Student: The target is a bacterial NIL domain-containing protein: MAAKRISLRYWLTFAPEIGKKPLLYLMSKKFDVEFNVRSATADRDVFVMALEFTSTHEKIDEVVKWFEKQGVQVEPVEINTIEG

The starting binder is: GEEEAEEKTLKEALEILMAIMKNSDNDDEELEEEFEEVLEEIEELLEEGLSRIEIILKFFELLSIVAEATDYKFIVEILFRNGKKRFIISAKKQ

Co-folded model of the target and the binder:
Amino acid sequence: MAAKRISLRYWLTFAPEIGKKPLLYLMSKKFDVEFNVRSATADRDVFVMALEFTSTHEKIDEVVKWFEKQGVQVEPVEINTIEG
Amino acid sequence: GEEEAEEKTLKEALEILMAIMKNSDNDDEELEEEFEEVLEEIEELLEEGLSRIEIILKFFELLSIVAEATDYKFIVEILFRNGKKRFIISAKKQ
Repeated sequence: MAAKRISLRYWLTFAPEIGKKPLLYLMSKKFDVEFNVRSATADRDVFVMALEFTSTHEKIDEVVKWFEKQGVQVEPVEINTIEG
Repeated sequence: GEEEAEEKTLKEALEILMAIMKNSDNDDEELEEEFEEVLEEIEELLEEGLSRIEIILKFFELLSIVAEATDYKFIVEILFRNGKKRFIISAKKQ
């Protein structure tokens, strides 16, 4: 009956104004969830990070909703290839 | 083309950012102050031997400052090797 722990990876895109807030730190204080930063792309106009969360699916969904509420664009990292 | 993905330690990654910042013609004093403040925070965290996640978060804060201060675009990957984090950094002036 224990909830299954999984690892899911997301792209988080921060607009410049949103990126000035310490959102990862705040998330780590609000949620008891394991995470790792996998990569980032940064220039003057964009800051994109790949975060990997390890927790129950329900908890990860809560974290994703929280980021979206802060104005962060969140997209799952998928392995599927769509190409003819 | 010769660039094999070179894995860098955190210290080496920081040295890259420092060199780019120093060699830029950036004249924004606020960004230079922010850069120095964050770098000092990273050095303090390293001396304390405390949370590795805080150091990583500060590293990306530093990256954001350099990206704002220069015309560089960065792509960074973090890998685990023997329990230590390694960095692959691509820096390209736009």

All structures and binding effects here are computed estimates that experiments would have to confirm.

Does the binder's Ala67Thr/Glu77Asp/Ile78Asn variant lose affinity for the target?

Tutor: Yes, predicted affinity falls sharply, so the starting design remains the running best. There, binder Ala67 rests against target Ala42 and Asp43, Glu77 grazes the target, and Ile78 touches target Val37 while pairing backbones with Arg38. The variant has no reliable bound model, so no single mutation can be blamed.

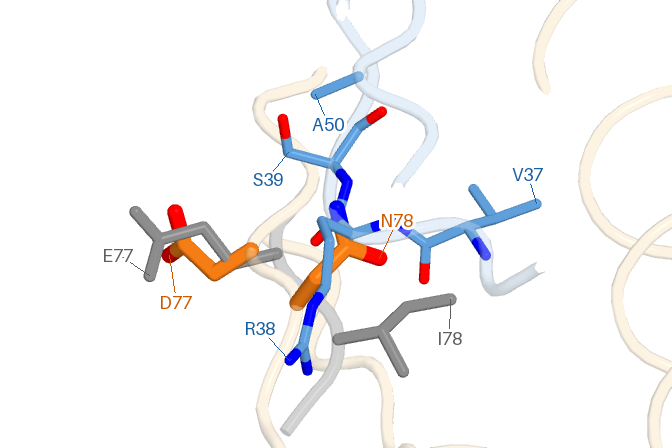
Ile78Asn and Glu77Asp are overlaid on the earlier pose near target Val37, Arg38 and Ser39, with old side chains gray, new ones orange and target residues blue. Dashes in these pictures mark polar contacts in a single prediction; the discussion ignores those that don't recur across predictions.

Student: Consider Ile75Gln/Val76Leu/Lys85His. Does it raise, lower, or preserve binding?

Tutor: It lowers predicted binding and is dropped. Binder Leu76 keeps the backbone hydrogen bond to target Ala40 and adds packing there, position 75 stays peripheral, and His85 loses a faint contact with target Asn36. These small shifts don't explain the loss.

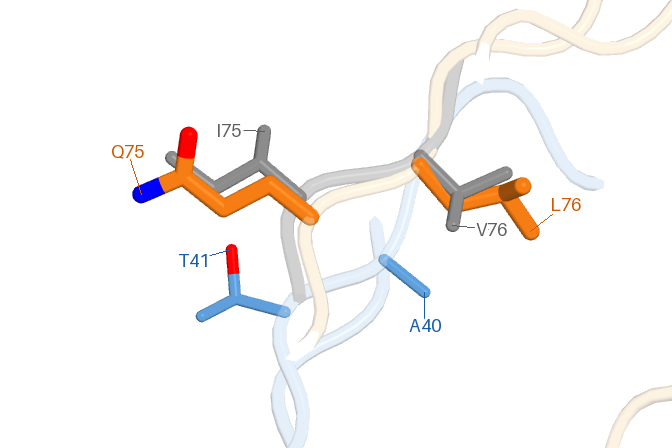
Val76Leu and Ile75Gln are shown beside target Ala40 and Thr41.

Student: How does Leu57Ala/Glu68Met stack up against the running best?

Tutor: Ahead of it in the predictions, so both mutations, in the binder's third helix, are kept. Ala57 touches target Tyr25 as well as Leu24. Met68 trades a hydrogen bond to target Arg44's backbone for packing against Pro16 and Lys20. Binder Glu34 gains a salt bridge to target Lys20 and binder Glu54 reaches Tyr25, though binder Ile56 leaves target Val37. The binder may sit better against the target's helical region, but the credit is shared.

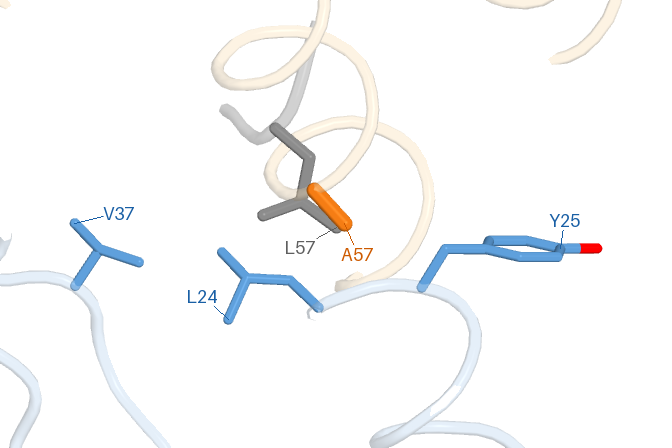
Leu57Ala is shown with target Leu24, Tyr25 and Val37.

Student: Would Glu54Pro be a gain or a loss for binding?

Tutor: Neither one, as modelled, so Glu54 stays. Proline still touches target Tyr25 but cannot form the salt bridge to Lys29, while binder Ile65 gains contact with target Lys20. That bridge seems dispensable.

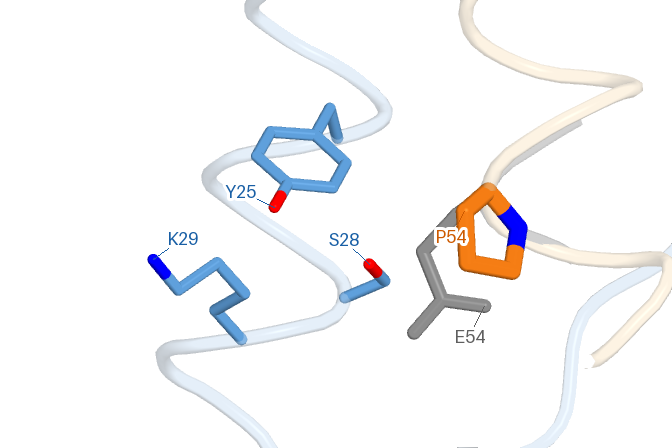
Glu54Pro is shown with target Tyr25, Ser28 and Lys29.

Student: Does Ile56Leu/Leu63Trp/Lys73Pro lose affinity?

Tutor: Yes, a large loss is predicted, and it is discarded. Beforehand, binder Ile56 skims target Val37, Leu63 meets target Ala42, and Lys73 meets target Asp43; afterwards, no dependable complex emerges. Tryptophan's bulk or proline's disruption of a strand could be responsible, but this trial cannot separate them.

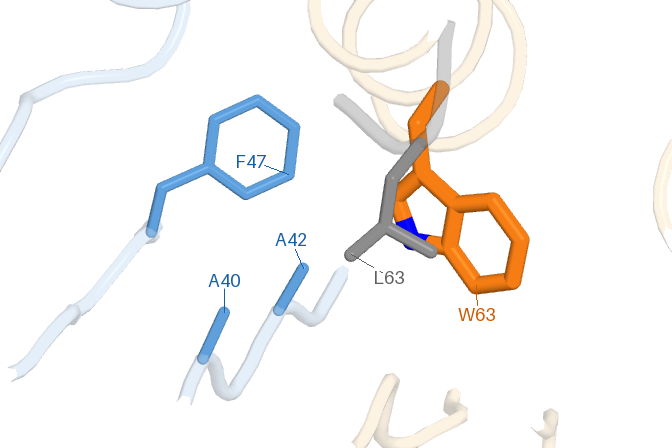
Leu63Trp is shown with target Ala40, Ala42 and Phe47.

Student: Consider Ser64Ala. Does it raise, lower, or preserve binding?

Tutor: It raises predicted binding and joins the running best. In the binder's third helix, Ser64 hydrogen-bonds to the backbone of target Gly19 and Lys20. Alanine gives that up but still nestles against both and target Phe47. Binder Leu31 and Ile65 also gain contact with target Lys20. A methyl group probably suits this snug spot beside an aromatic ring better than a hydroxyl, which is costly to strip of water.

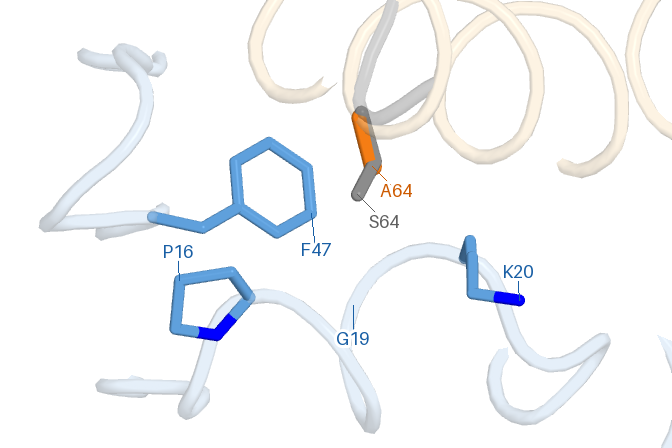
Ser64Ala is shown with target Pro16, Gly19, Lys20 and Phe47.

Student: How does Ala57Gly/Ile75Phe stack up against the running best?

Tutor: Roughly level by prediction, so neither is kept. Binder Gly57 loses most of alanine's contact with target Leu24 and Tyr25, while Phe75 lies against target Thr41, which isoleucine only brushed. Binder Glu54 also parts from target Lys29. Gains and losses may cancel.

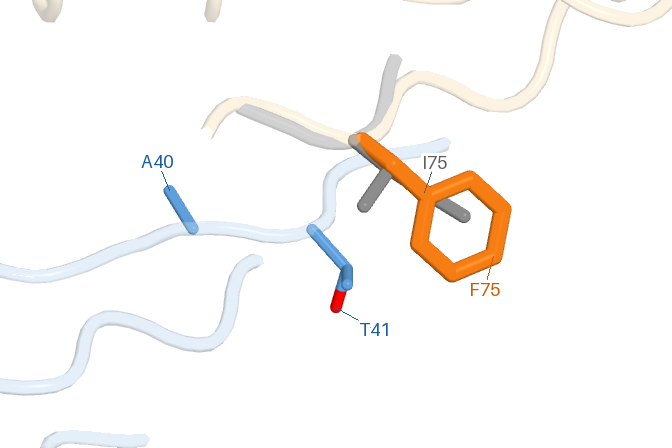
Ile75Phe is shown beside target Ala40 and Thr41.

Student: Would Ala64Asp be a gain or a loss?

Tutor: A large predicted loss, so Ala64 stays. Alanine fits against target Gly19, Lys20 and Phe47, whereas the aspartate variant cannot be placed with confidence. It likely forces a larger, charged group against backbone carbonyls and a nonpolar ring.

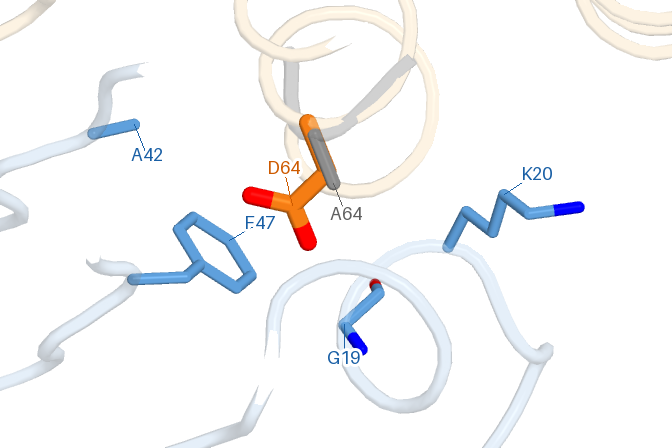
Ala64Asp is overlaid on the earlier pose near target Gly19, Lys20, Ala42 and Phe47.

Student: Does Lys58Arg/Val76Met lose affinity?

Tutor: No, computed affinity is preserved, and the running best is unchanged. Binder Arg58 leans on target Tyr25 as lysine does. Met76 retains the hydrogen bond to target Ala40, which uses backbone atoms and so need not depend on the side chain.

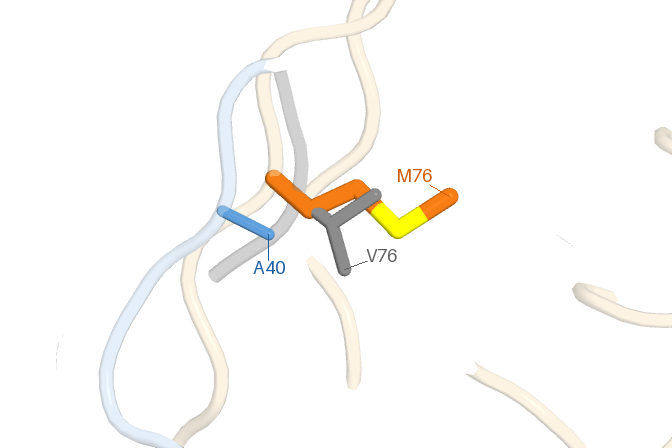
Val76Met is shown beside target Ala40.

Student: Consider Glu34Leu/Thr70Val. Does it raise, lower, or preserve binding?

Tutor: It preserves predicted binding and is not adopted. Leu34, in the binder's second helix, still touches target Lys20 but forfeits the salt bridge. Val70, in a binder loop, loses a hydrogen bond to target Arg44. Neither polar link appears essential, perhaps because water competes for both.

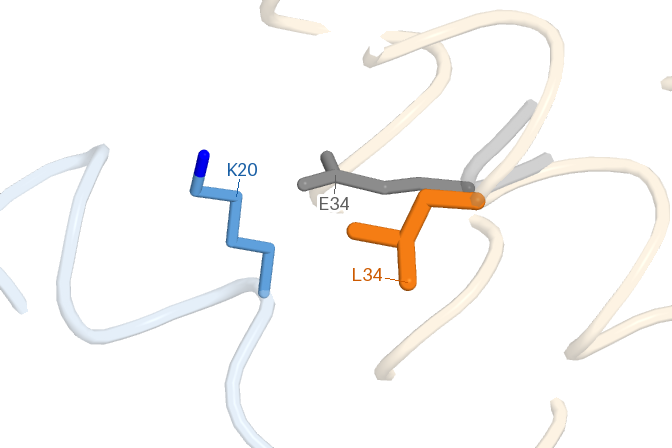
Glu34Leu is shown beside target Lys20.

Student: How does Glu61Lys/Ala69Val/Ile78Val compare with the running best?

Tutor: Behind it in predicted binding, so it is set aside. Binder Glu61 lies against target Lys21 and Pro22, whereas Lys61 shifts to target Lys20, and binder Glu54 loses target Lys29. Val69 stays marginal, and Val78 keeps its links to target Val37 and Arg38. A positive charge beside two target lysines is a plausible cause, though not isolated here.

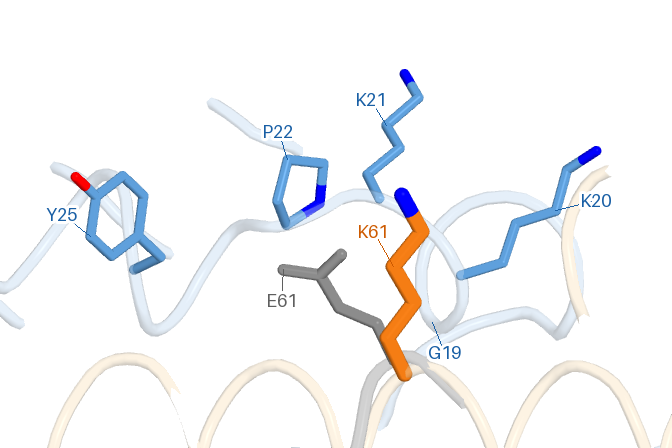
Glu61Lys is shown with target Lys20, Lys21 and Pro22.

Student: Would Lys58Glu/Phe60His be a gain or a loss?

Tutor: A heavy loss in the predictions, and it is rejected. Binder Phe60 covers a hydrophobic patch of target Val37, Ala40, Phe47 and Met49; histidine reaches only Met49 and Leu24. Binder Glu58 also lets go of target Tyr25. The smaller, more polar ring probably serves that patch poorly, although both mutations may contribute.

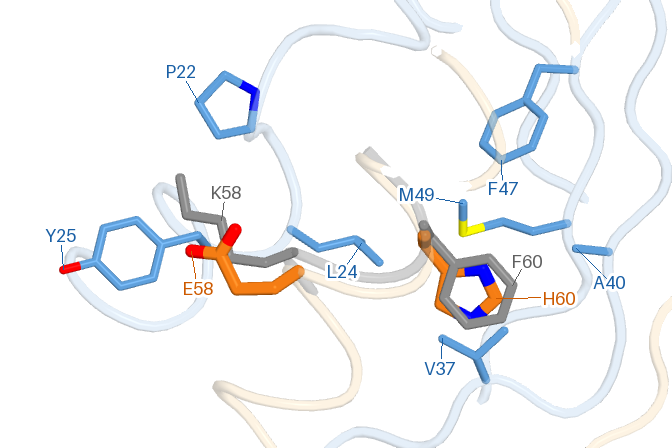
Phe60His and Lys58Glu are shown with target Leu24, Tyr25, Val37, Ala40, Phe47 and Met49.

Student: Does Ile53Thr/Glu54Asp/Ala69Gln lose affinity?

Tutor: No, affinity is expected to hold, and the running best stands. Binder Thr53 still meets target Phe35, and the shorter Asp54 keeps both target Tyr25 and the salt bridge to Lys29. Gln69 loses only a glancing contact with target Arg44, so little changes.

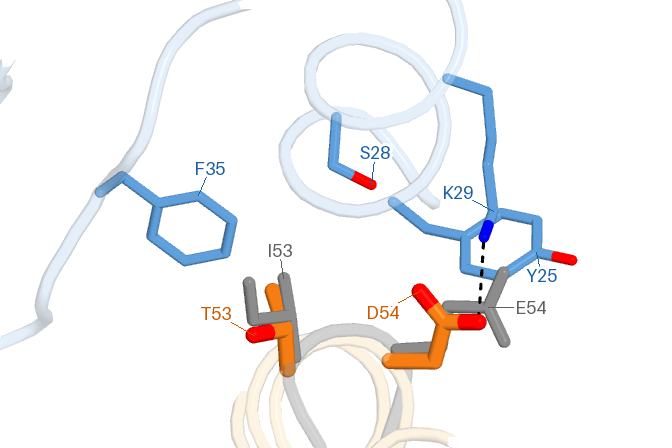
Glu54Asp and Ile53Thr are shown with target Tyr25, Lys29 and Phe35.

Student: Consider Glu61Gln/Ala69Leu/Ile78Thr. Does it raise, lower, or preserve binding?

Tutor: It raises predicted binding, and all three are carried forward. Binder Gln61 keeps target Lys21 and Pro22 and adds packing and a hydrogen bond to Lys20's backbone; its amide can donate where glutamate cannot. Binder Thr78 swaps packing on target Val37 for a hydrogen bond to its backbone, still pairing with Arg38. Leu69 makes no lasting contact. The new bonds plausibly help, but neither is tested alone.

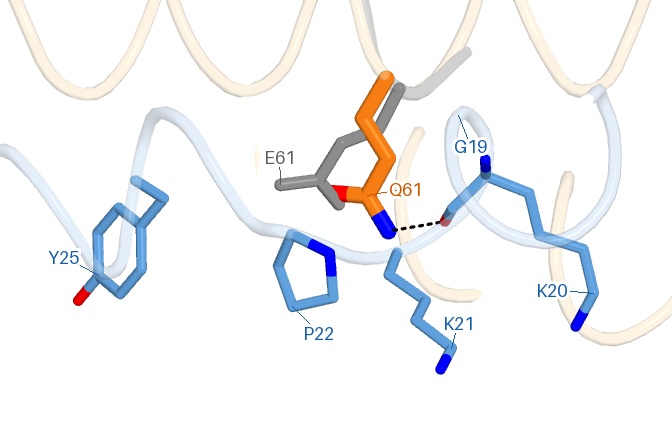
Glu61Gln is shown with target Lys20, Lys21 and Pro22.

Student: How does Gln61His stack up against the running best?

Tutor: Roughly level as computed, so Gln61 stays. Histidine keeps the bond to target Lys20's backbone and the contacts with Lys21 and Pro22, though binder Glu34 and Ile65 lose their links to Lys20. Either hydrogen-bond donor seems to serve.

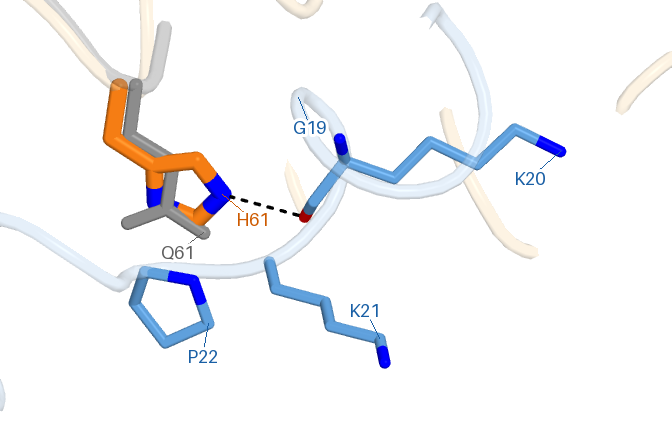
Gln61His is shown with target Gly19, Lys20, Lys21 and Pro22.

Student: Would Leu63Trp alone be a gain or a loss?

Tutor: A large predicted loss, so Leu63 stays. Leucine sits against target Ala42, but tryptophan finds no stable contact. Binder Phe60 also loses target Met49, and binder Gln61 and Ile65 stop packing against target Lys20. The bulky ring probably unseats the helix, and could alone account for the earlier loss with Ile56Leu/Leu63Trp/Lys73Pro.

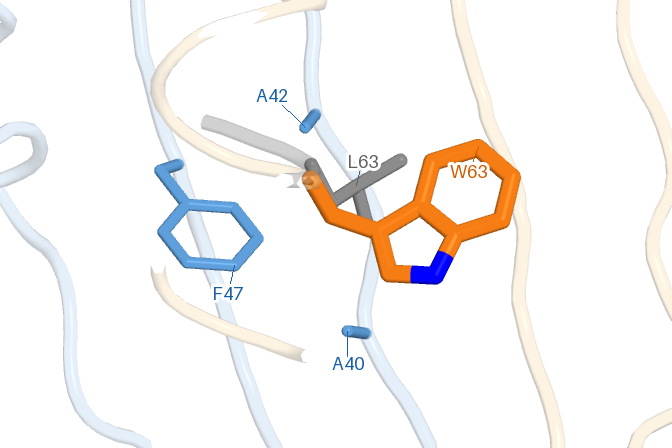
Leu63Trp is shown with target Ala40, Ala42 and Phe47.

Student: Does Ile75Val lose affinity?

Tutor: No, modelled affinity is preserved, and Ile75 is retained. Both side chains, on the binder's first strand, only skim target Ala40 and Thr41, so trimming a carbon presumably costs little.

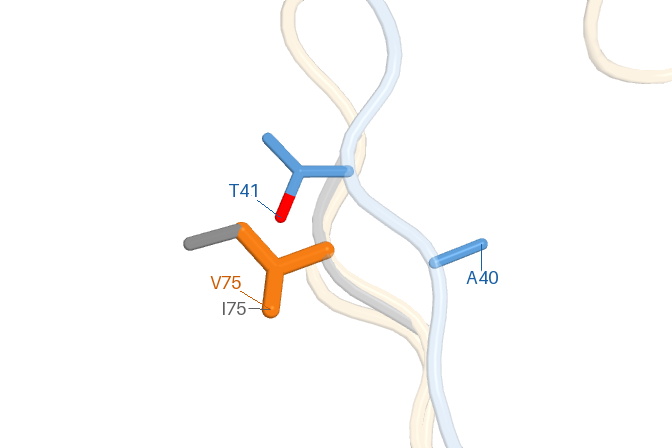
Ile75Val is shown beside target Ala40 and Thr41.

Student: Consider Lys73Arg. Does it raise, lower, or preserve binding?

Tutor: It preserves predicted binding, so Lys73 stays. Arginine keeps the contact with target Asp43 and adds a salt bridge. The attraction may barely repay the cost of taking both charges away from water.

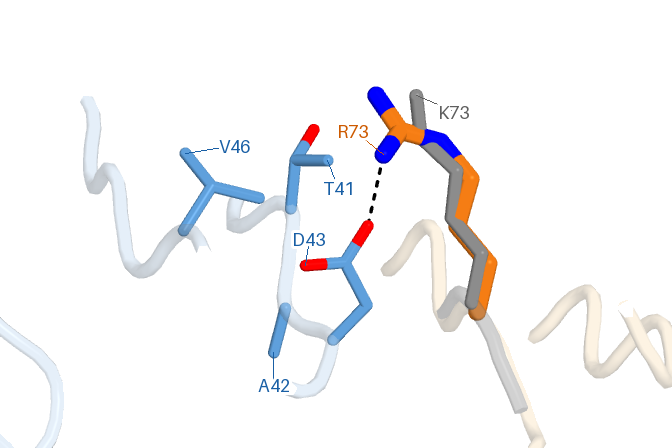
Lys73Arg is shown with target Thr41, Ala42, Asp43 and Val46.

Student: Which design is best overall?

Tutor: The one carrying Leu57Ala/Glu61Gln/Ser64Ala/Glu68Met/Ala69Leu/Ile78Thr, which has a confidently modelled interface and is predicted to bind far better than the start: GEEEAEEKTLKEALEILMAIMKNSDNDDEELEEEFEEVLEEIEELLEEGLSRIEIIAKFFQLLAIVAMLTDYKFIVETLFRNGKKRFIISAKKQ

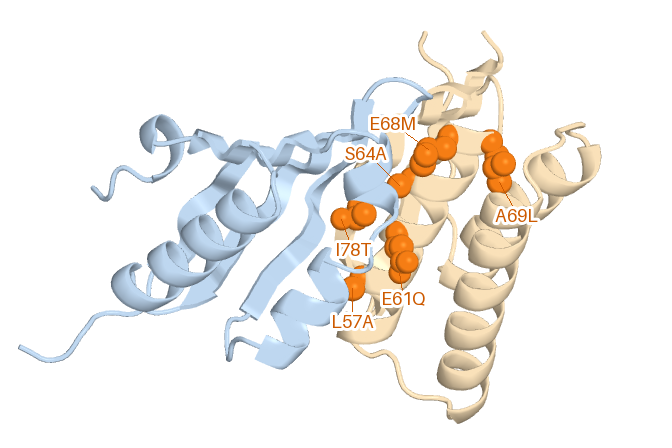
The final complex shows the target in pale blue and the binder in pale orange, with side chains that differ from the start as orange spheres.

Student: What does this target want from a binder?

Tutor: The predictions favor a closely fitting third helix: Phe60 on the hydrophobic patch around target Val37, Ala40 and Met49, Leu63 against target Ala42, and a small nonpolar Ala64 by target Gly19 and Phe47. They also favor Ala57 by target Leu24 and Tyr25, Met68 near target Pro16, and a neutral donor at binder position 61 for target Lys20's backbone, though these gains come from combined mutations.

Alongside the helix, binder Phe74, Val76 and Thr78 pair backbones with target Ala42, Ala40 and Arg38, and the threonine also bonds to Val37's backbone. Binder positions 53, 54 and 75 tolerate some change, and individual salt bridges seem to add little. The predictions argue against tryptophan at binder position 63 and aspartate at 64 and, less certainly, against a polar ring at 60 or lysine at 61.